Side-chain replacements in a minibinder against a plasmid stabilization system protein

The target is a plasmid stabilization system protein from the Patescibacteria group.

Target sequence: MIIRSHRNFKKQFDKLTKSQKNKFKERSNIFLQDEFYPTLNNHALKGEYEGCRSINIGGDLRAIYKKSSEEILFIAIGSHSSLYG

Starting minibinder sequence: QIPEFLKEIRRRYEAGDSTAAAILLMAEHLIRLDPEKFRRVAKASEGESPMQQGKNVWNAAVDVIFDND

Predicted starting complex, target first:
């Protein structure tokens, strides 16, 4: 299992507050233990993010990822309005 | 060769601890992506419990994978 992140994700992550970055660290730990853990609200996306999935990080913050056979690629992170809006 | 804290985390993983499993996965990523940072974090955490050393490695791995620093 290979965990990677897109340049877009890295740029968006860098703009997060320390509190938000810490929340992502906590939620990604849960995600790696159980991808579909209920509080993640993991769901498939349509439109611009067709083929990707969303997980809740905390409050309005979401992370978007794509999973293939042996790789998980994190594509974007941000508020619901900034990602979909 | 293998740090003592990773041996303890592996024992917990083999006993079914999913937190330990996640820590081992991320430790492998950090060792492959930035082995110097792994060694620095492991050394800086000497004297801490094995699970705390593992959490410090986890945090460093997240920084390497998801941040630009």
């Amino acid at each position: 299992m290979i965990i990677r992140s897109h340049r877009n994700f890295k740029k968006q992550f860098d703009k997060l507050t320390k509190s938000q970055k810490n929340k992502f660290k906590e939620r990604s730990n849960i995600f790696l233990q159980d991808e579909f853990y209920p509080t993640l609200n993991n769901h498939a996306l349509k439109g611009e993010y067709e083929g990707c999935r969303s997980i809740n990080i905390g409050g309005d913050l979401r992370a978007i990822y794509k999973k293939s056979s042996e790789e998980i690629l994190f594509i974007a992170i941000g508020s619901h309005s900034s990602l979909y809006g | 060769q293998i740090p003592e804290f990773l041996k303890e985390i592996r024992r917990r993983y083999e006993a079914g601890d999913s937190t330990a499993a996640a820590i081992l996965l991320m430790a492998e990523h950090l060792i492959r992506l930035d082995p110097e940072k792994f060694r620095r974090v492991a050394k800086a955490s000497e004297g801490e419990s094995p699970m705390q050393q593992g959490k410090n490695v986890w945090n460093a791995a997240v920084d390497v994978i998801f941040d630009n620093d």

All structures and binding effects described here are computed predictions, and none has been measured in an experiment.

The first design carries D67S, which is predicted to improve binding over the starting sequence. Asp67, in the binder's C-terminal loop, rests against target Phe13 and forms a salt bridge with target Lys21, but it also lies near the like charge of target Asp14. Serine keeps the Phe13 contact and hydrogen-bonds to Asp14, as binder Asn68 now does through both backbone and side chain. Exchanging repulsion for hydrogen bonds appears to outweigh the lost salt bridge, and D67S is carried forward.

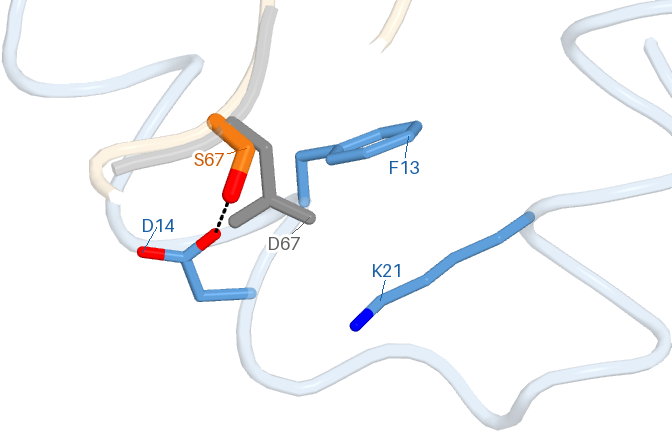
D67S is shown with the old side chain in gray, the new one in orange, and target Phe13, Asp14 and Lys21 in blue. Dashes in these pictures mark polar contacts in a single prediction; the description keeps to bonds found in a majority of the models.

Adding D69Q also has a positive predicted effect. Asp69, at the end of the binder, has no stable contact with the target, whereas glutamine just grazes target Asp14. Binder Asn68 meanwhile loses its side-chain hydrogen bond to that residue. These contacts hardly explain the gain, which may come from removing another negative charge near Asp14. The replacement is kept.

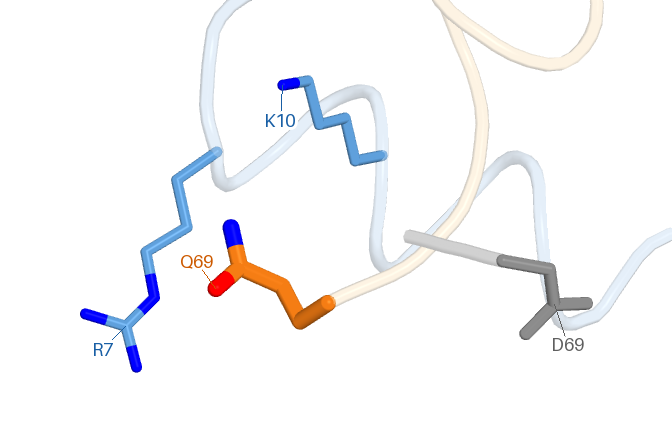
D69Q is shown near target Arg7 and Lys10, with the old binder superimposed on the new pose.

F66D is strongly disfavored by the calculation. In the best design so far, Phe66 projects from binder helix 4 into a largely hydrophobic pocket formed by target Ile3, Ser5, Phe9, Phe13, Phe24 and Phe74. With aspartate there, the binder cannot be placed reliably on the target. A short, charged side chain would probably leave the pocket unfilled and be costly to remove from water. Phe66 stays.

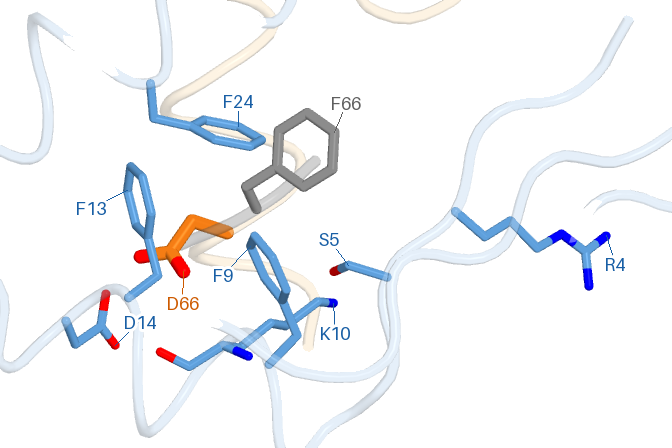
The F66D variant is laid onto the earlier pose, among target residues including Phe9, Phe13 and Phe24.

The calculation favors T19E, in binder helix 2. Thr19 hydrogen-bonds to target Gln33, while Glu19 bonds to it through the backbone and also packs against it. Further along the helix, binder Ala22 gains a contact with target Leu32, and binder His29 with target Ile2. The benefit may therefore reflect closer seating of the helix, since the new charge forms no salt bridge with the target. T19E joins D67S/D69Q in the best design so far.

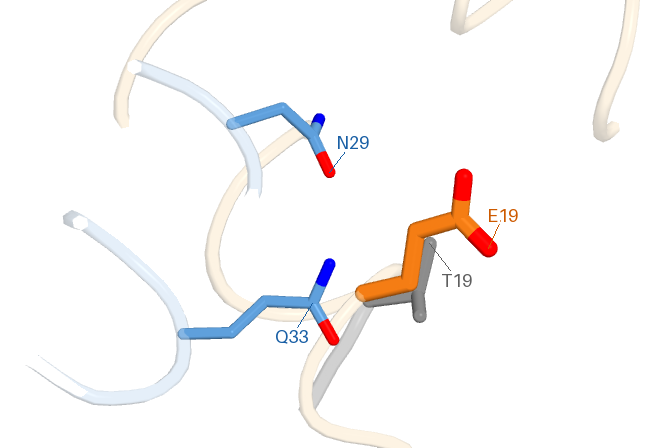
T19E is shown beside target Asn29 and Gln33.

For R40K, the predicted effect is neutral. Position 40 lies in binder helix 3, where neither arginine nor lysine makes a lasting contact with the target. An exchange that preserves charge away from the interface has little obvious means of altering the interaction, and Arg40 is retained.

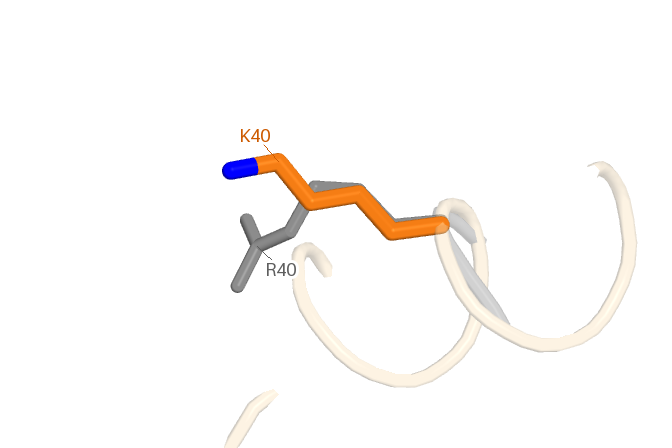
R40K is shown with no target residue close enough to be drawn.

F66Y is predicted to impair binding. Tyrosine occupies the same target pocket as phenylalanine and touches the same residues, although binder Ala22 loses its contact with target Leu32. The added hydroxyl finds no hydrogen-bond partner on the target, so it may be poorly accommodated among the nonpolar side chains and may shift the binder slightly. Keeping the ring seems to limit the damage relative to aspartate, but the replacement is dropped.

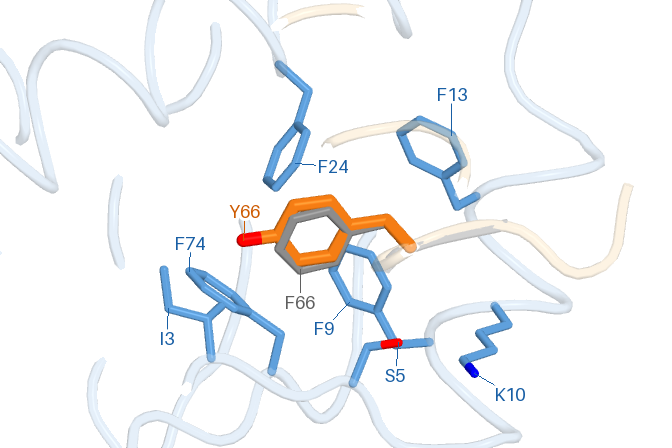
F66Y is shown among target residues including Ile3, Phe9, Phe13, Phe24 and Phe74.

The design with D63E is neither favored nor disfavored by the calculation. Asp63, in binder helix 4, forms a salt bridge with target Lys25. Glutamate preserves the bridge and, being a methylene longer, also lies against the lysine. The extra contact brings no evident advantage, which suggests that either acid can supply the charge pairing. Asp63 remains.

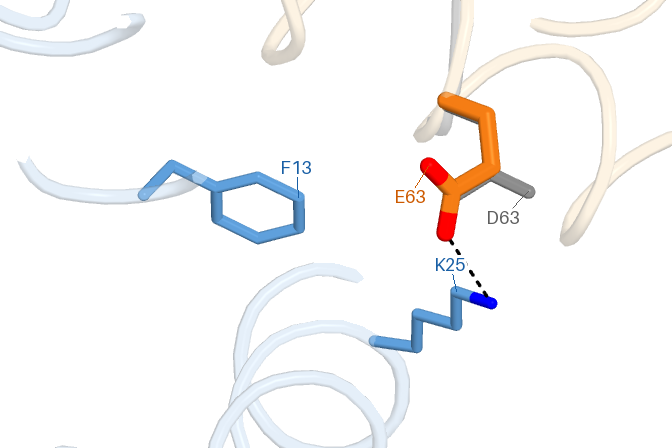
D63E is shown with target Phe13 and Lys25.

F66N has a large negative predicted effect. Where binder Phe66 sits among the target's aromatic rings, asparagine leaves the complex without a dependable modelled arrangement. Because asparagine is uncharged, charge alone is unlikely to explain the earlier aspartate result. Both side chains are small and polar, and both presumably lack the nonpolar bulk that the pocket needs. The design is set aside.

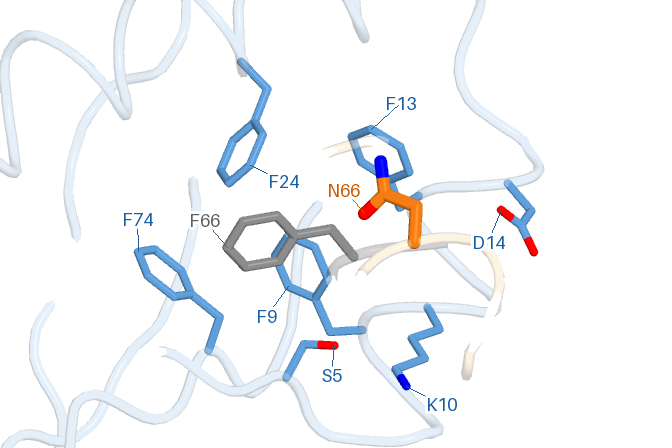
The F66N variant is superimposed on the earlier pose, with target residues including Phe9, Phe13, Phe24 and Phe74.

Q69M leaves predicted binding about the same. Methionine at the binder's C terminus lies against target Asp14, which glutamine only brushes, yet the closer contact yields no clear gain. The similar results for two unlike neutral residues fit the idea that losing the aspartate's charge is what matters at this position. Gln69 is kept.

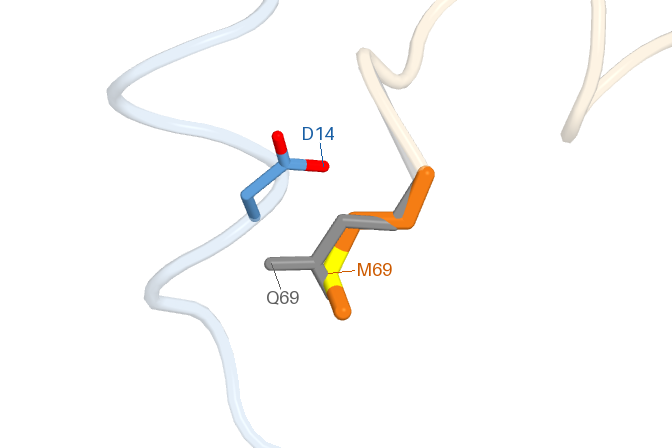
Q69M is shown next to target Asp14.

The calculation is likewise indifferent to R32K. Arg32, in binder helix 2, makes only glancing contact with target Ile2, and lysine has no persistent partner on the target. The backbone hydrogen bond from binder Glu19 to target Gln33 also disappears, so neither interaction seems decisive. The best design so far keeps Arg32.

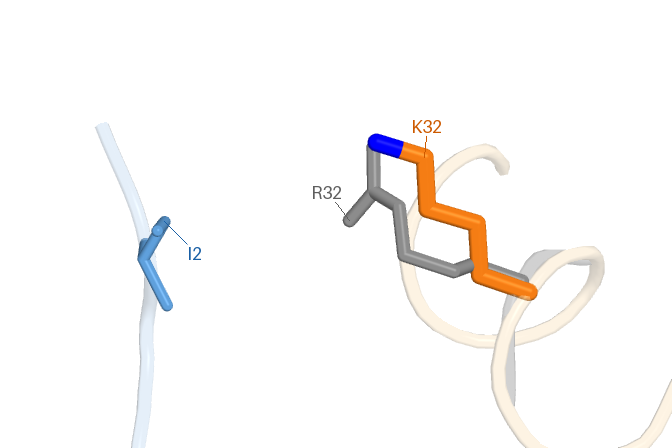
R32K is shown with target Ile2.

A22M is predicted to impair binding severely. Ala22, in binder helix 2, sets its methyl group against target Leu32. Methionine reaches both Leu32 and Gln33 of the target, but binder Glu19 loses its hydrogen bond and packing with Gln33, and binder Met26 loses contact with Leu32. The longer side chain probably acts as a wedge, making its own contacts at the expense of its neighbors. It is not carried forward.

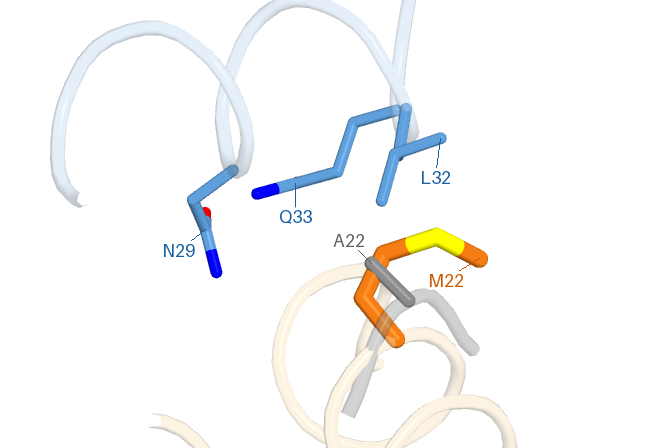
A22M is shown with target Asn29, Leu32 and Gln33.

At the same position, A22Y is heavily disfavored by the calculation. Tyrosine gives up alanine's contact with target Leu32 and lies against target Gln33. Binder Ser18 and Glu19 both cease to pack against that glutamine, and the Glu19 backbone hydrogen bond is lost. With a flexible chain and an aromatic ring both faring poorly, size is the likely common cause, and Ala22 stays.

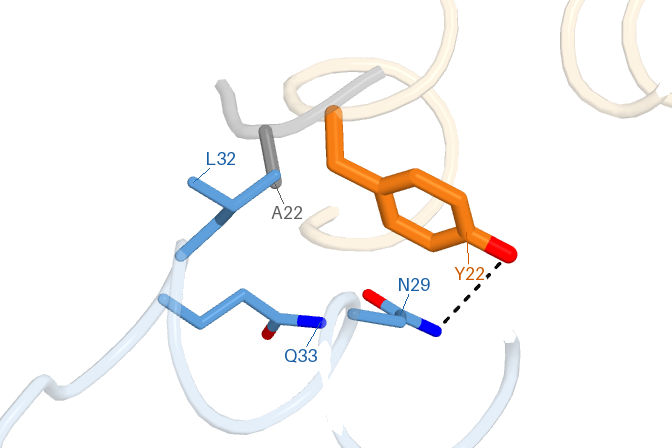
A22Y is shown alongside target Asn29, Leu32 and Gln33.

The predicted effect of S67Y is strongly negative. Tyrosine in the binder's loop still touches target Phe13 and extends to target Lys21 and Lys25, but serine's hydrogen bond to target Asp14 is gone. In binder helix 4, Trp58 loses a hydrogen bond to the backbone of target Lys25, Asn59 loses contact with that lysine, and Val62 parts from target Phe24. The bulky ring appears to unsettle the adjoining helix, and Ser67 is retained.

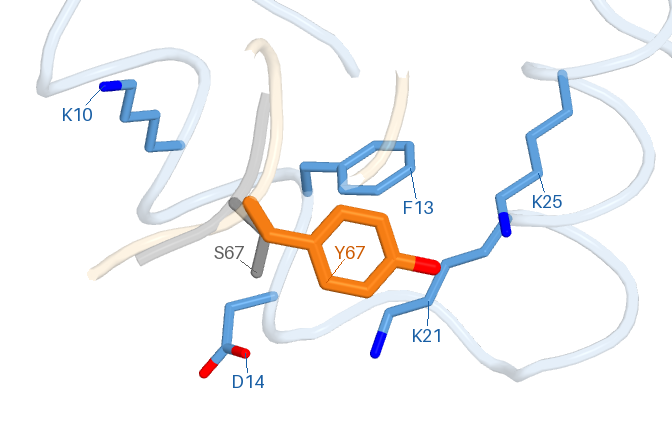
S67Y is shown with target Lys10, Phe13, Asp14, Lys21 and Lys25.

S67N, too, is predicted to impair binding greatly. Asparagine maintains the contact with target Phe13, but target Asp14 loses its hydrogen bonds to both binder residue 67 and the backbone of binder Asn68. A neutral, polar side chain is thus apparently not enough. Of the residues tried here, serine seems to have the size and geometry that let the loop pair with Asp14, and it remains in place.

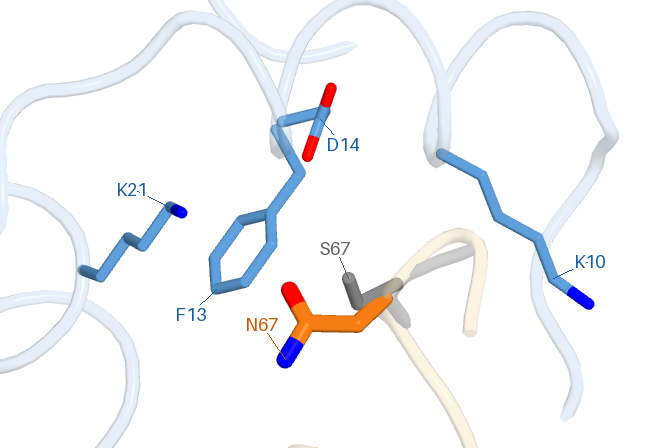
S67N is shown with target Lys10, Phe13, Asp14 and Lys21.

W58F is favored by the calculation. Trp58, in binder helix 4, lies across Ser28, Asn29 and Leu32 of a target helix and hydrogen-bonds to the backbone of target Lys25. Phenylalanine keeps the same packing partners but cannot form that bond. The contacts do not account for the improvement, although the smaller ring may fit this surface more comfortably. W58F is added to the best design so far.

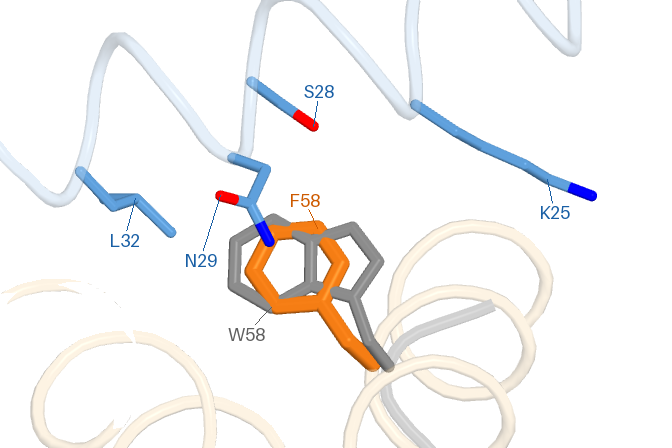
W58F is shown against target Lys25, Ser28, Asn29 and Leu32.

With H29N, binding is predicted to be essentially unchanged. His29, in binder helix 2, rests on Ile2 and Ile3 of a target strand and hydrogen-bonds to the Ile3 backbone. Asparagine keeps both interactions with Ile3 and adds a bond to the backbone of target Met1. Binder Met26 and Arg32 gain packing with target Ile3 and Ile2, respectively, while binder Glu19 loses its backbone bond to target Gln33. Gains and losses seem to balance, and His29 stays.

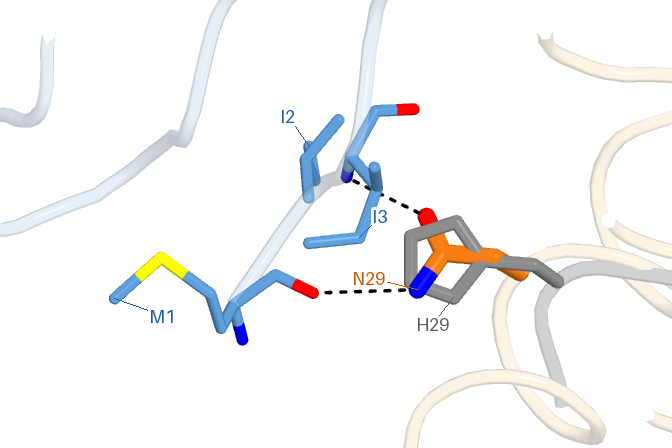
H29N is shown with target Met1, Ile2 and Ile3.

R12K has no appreciable predicted effect. Position 12 belongs to binder helix 1, and neither side chain engages the target in a sustained way. As at position 40, the positive charge is conserved outside the interface, and the replacement is not adopted.

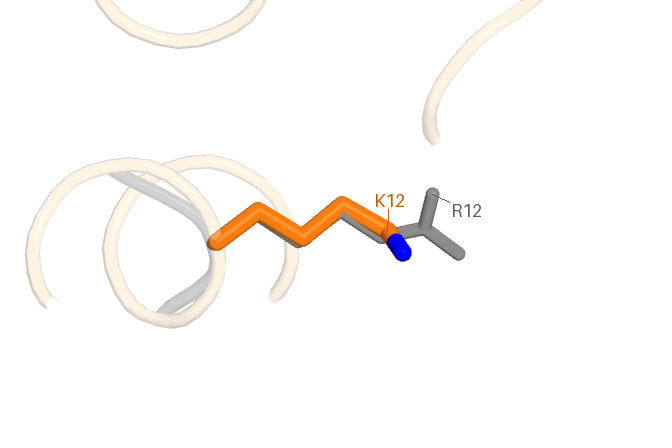
R12K is shown without target residues, as none lies near enough to be drawn.

The best design overall carries T19E/W58F/D67S/D69Q. The calculation favors it over the starting design by a wide margin, and its interface is predicted with confidence.

Final minibinder sequence: QIPEFLKEIRRRYEAGDSEAAAILLMAEHLIRLDPEKFRRVAKASEGESPMQQGKNVFNAAVDVIFSNQ

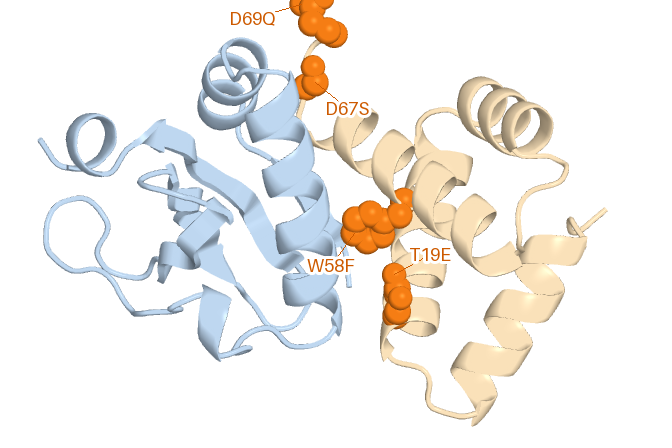
The whole final complex is shown with the target in pale blue, the binder in pale orange, and side chains that differ from the start as orange spheres.

Against this target, the predictions favor a binder anchored by phenylalanine at position 66, in the pocket lined by target Phe9, Phe13, Phe24 and Phe74. Tyrosine is worse there, and small polar residues are far worse. Elsewhere in binder helix 4, phenylalanine is preferred to tryptophan at 58, and either acidic residue at 63 can pair with target Lys25. Binder Val62 and Ile65 add modelled packing, though neither is varied in this series.

Binder helix 2 supplies the other side of the interface. The predictions favor glutamate over threonine at 19, beside target Gln33, and a small residue, alanine, at 22, against target Leu32. At 29, either histidine or asparagine can hydrogen-bond to the target's backbone. In the binder's terminal loop, the preference is for serine at 67 and a neutral residue at 69, while arginine-to-lysine exchanges at 12, 32 and 40 make little difference. The features to avoid, by these calculations, are negative charge near target Asp14, polar groups in the aromatic pocket, and larger side chains at binder positions 22 and 67, which cost their neighbors contacts even when they make new ones themselves.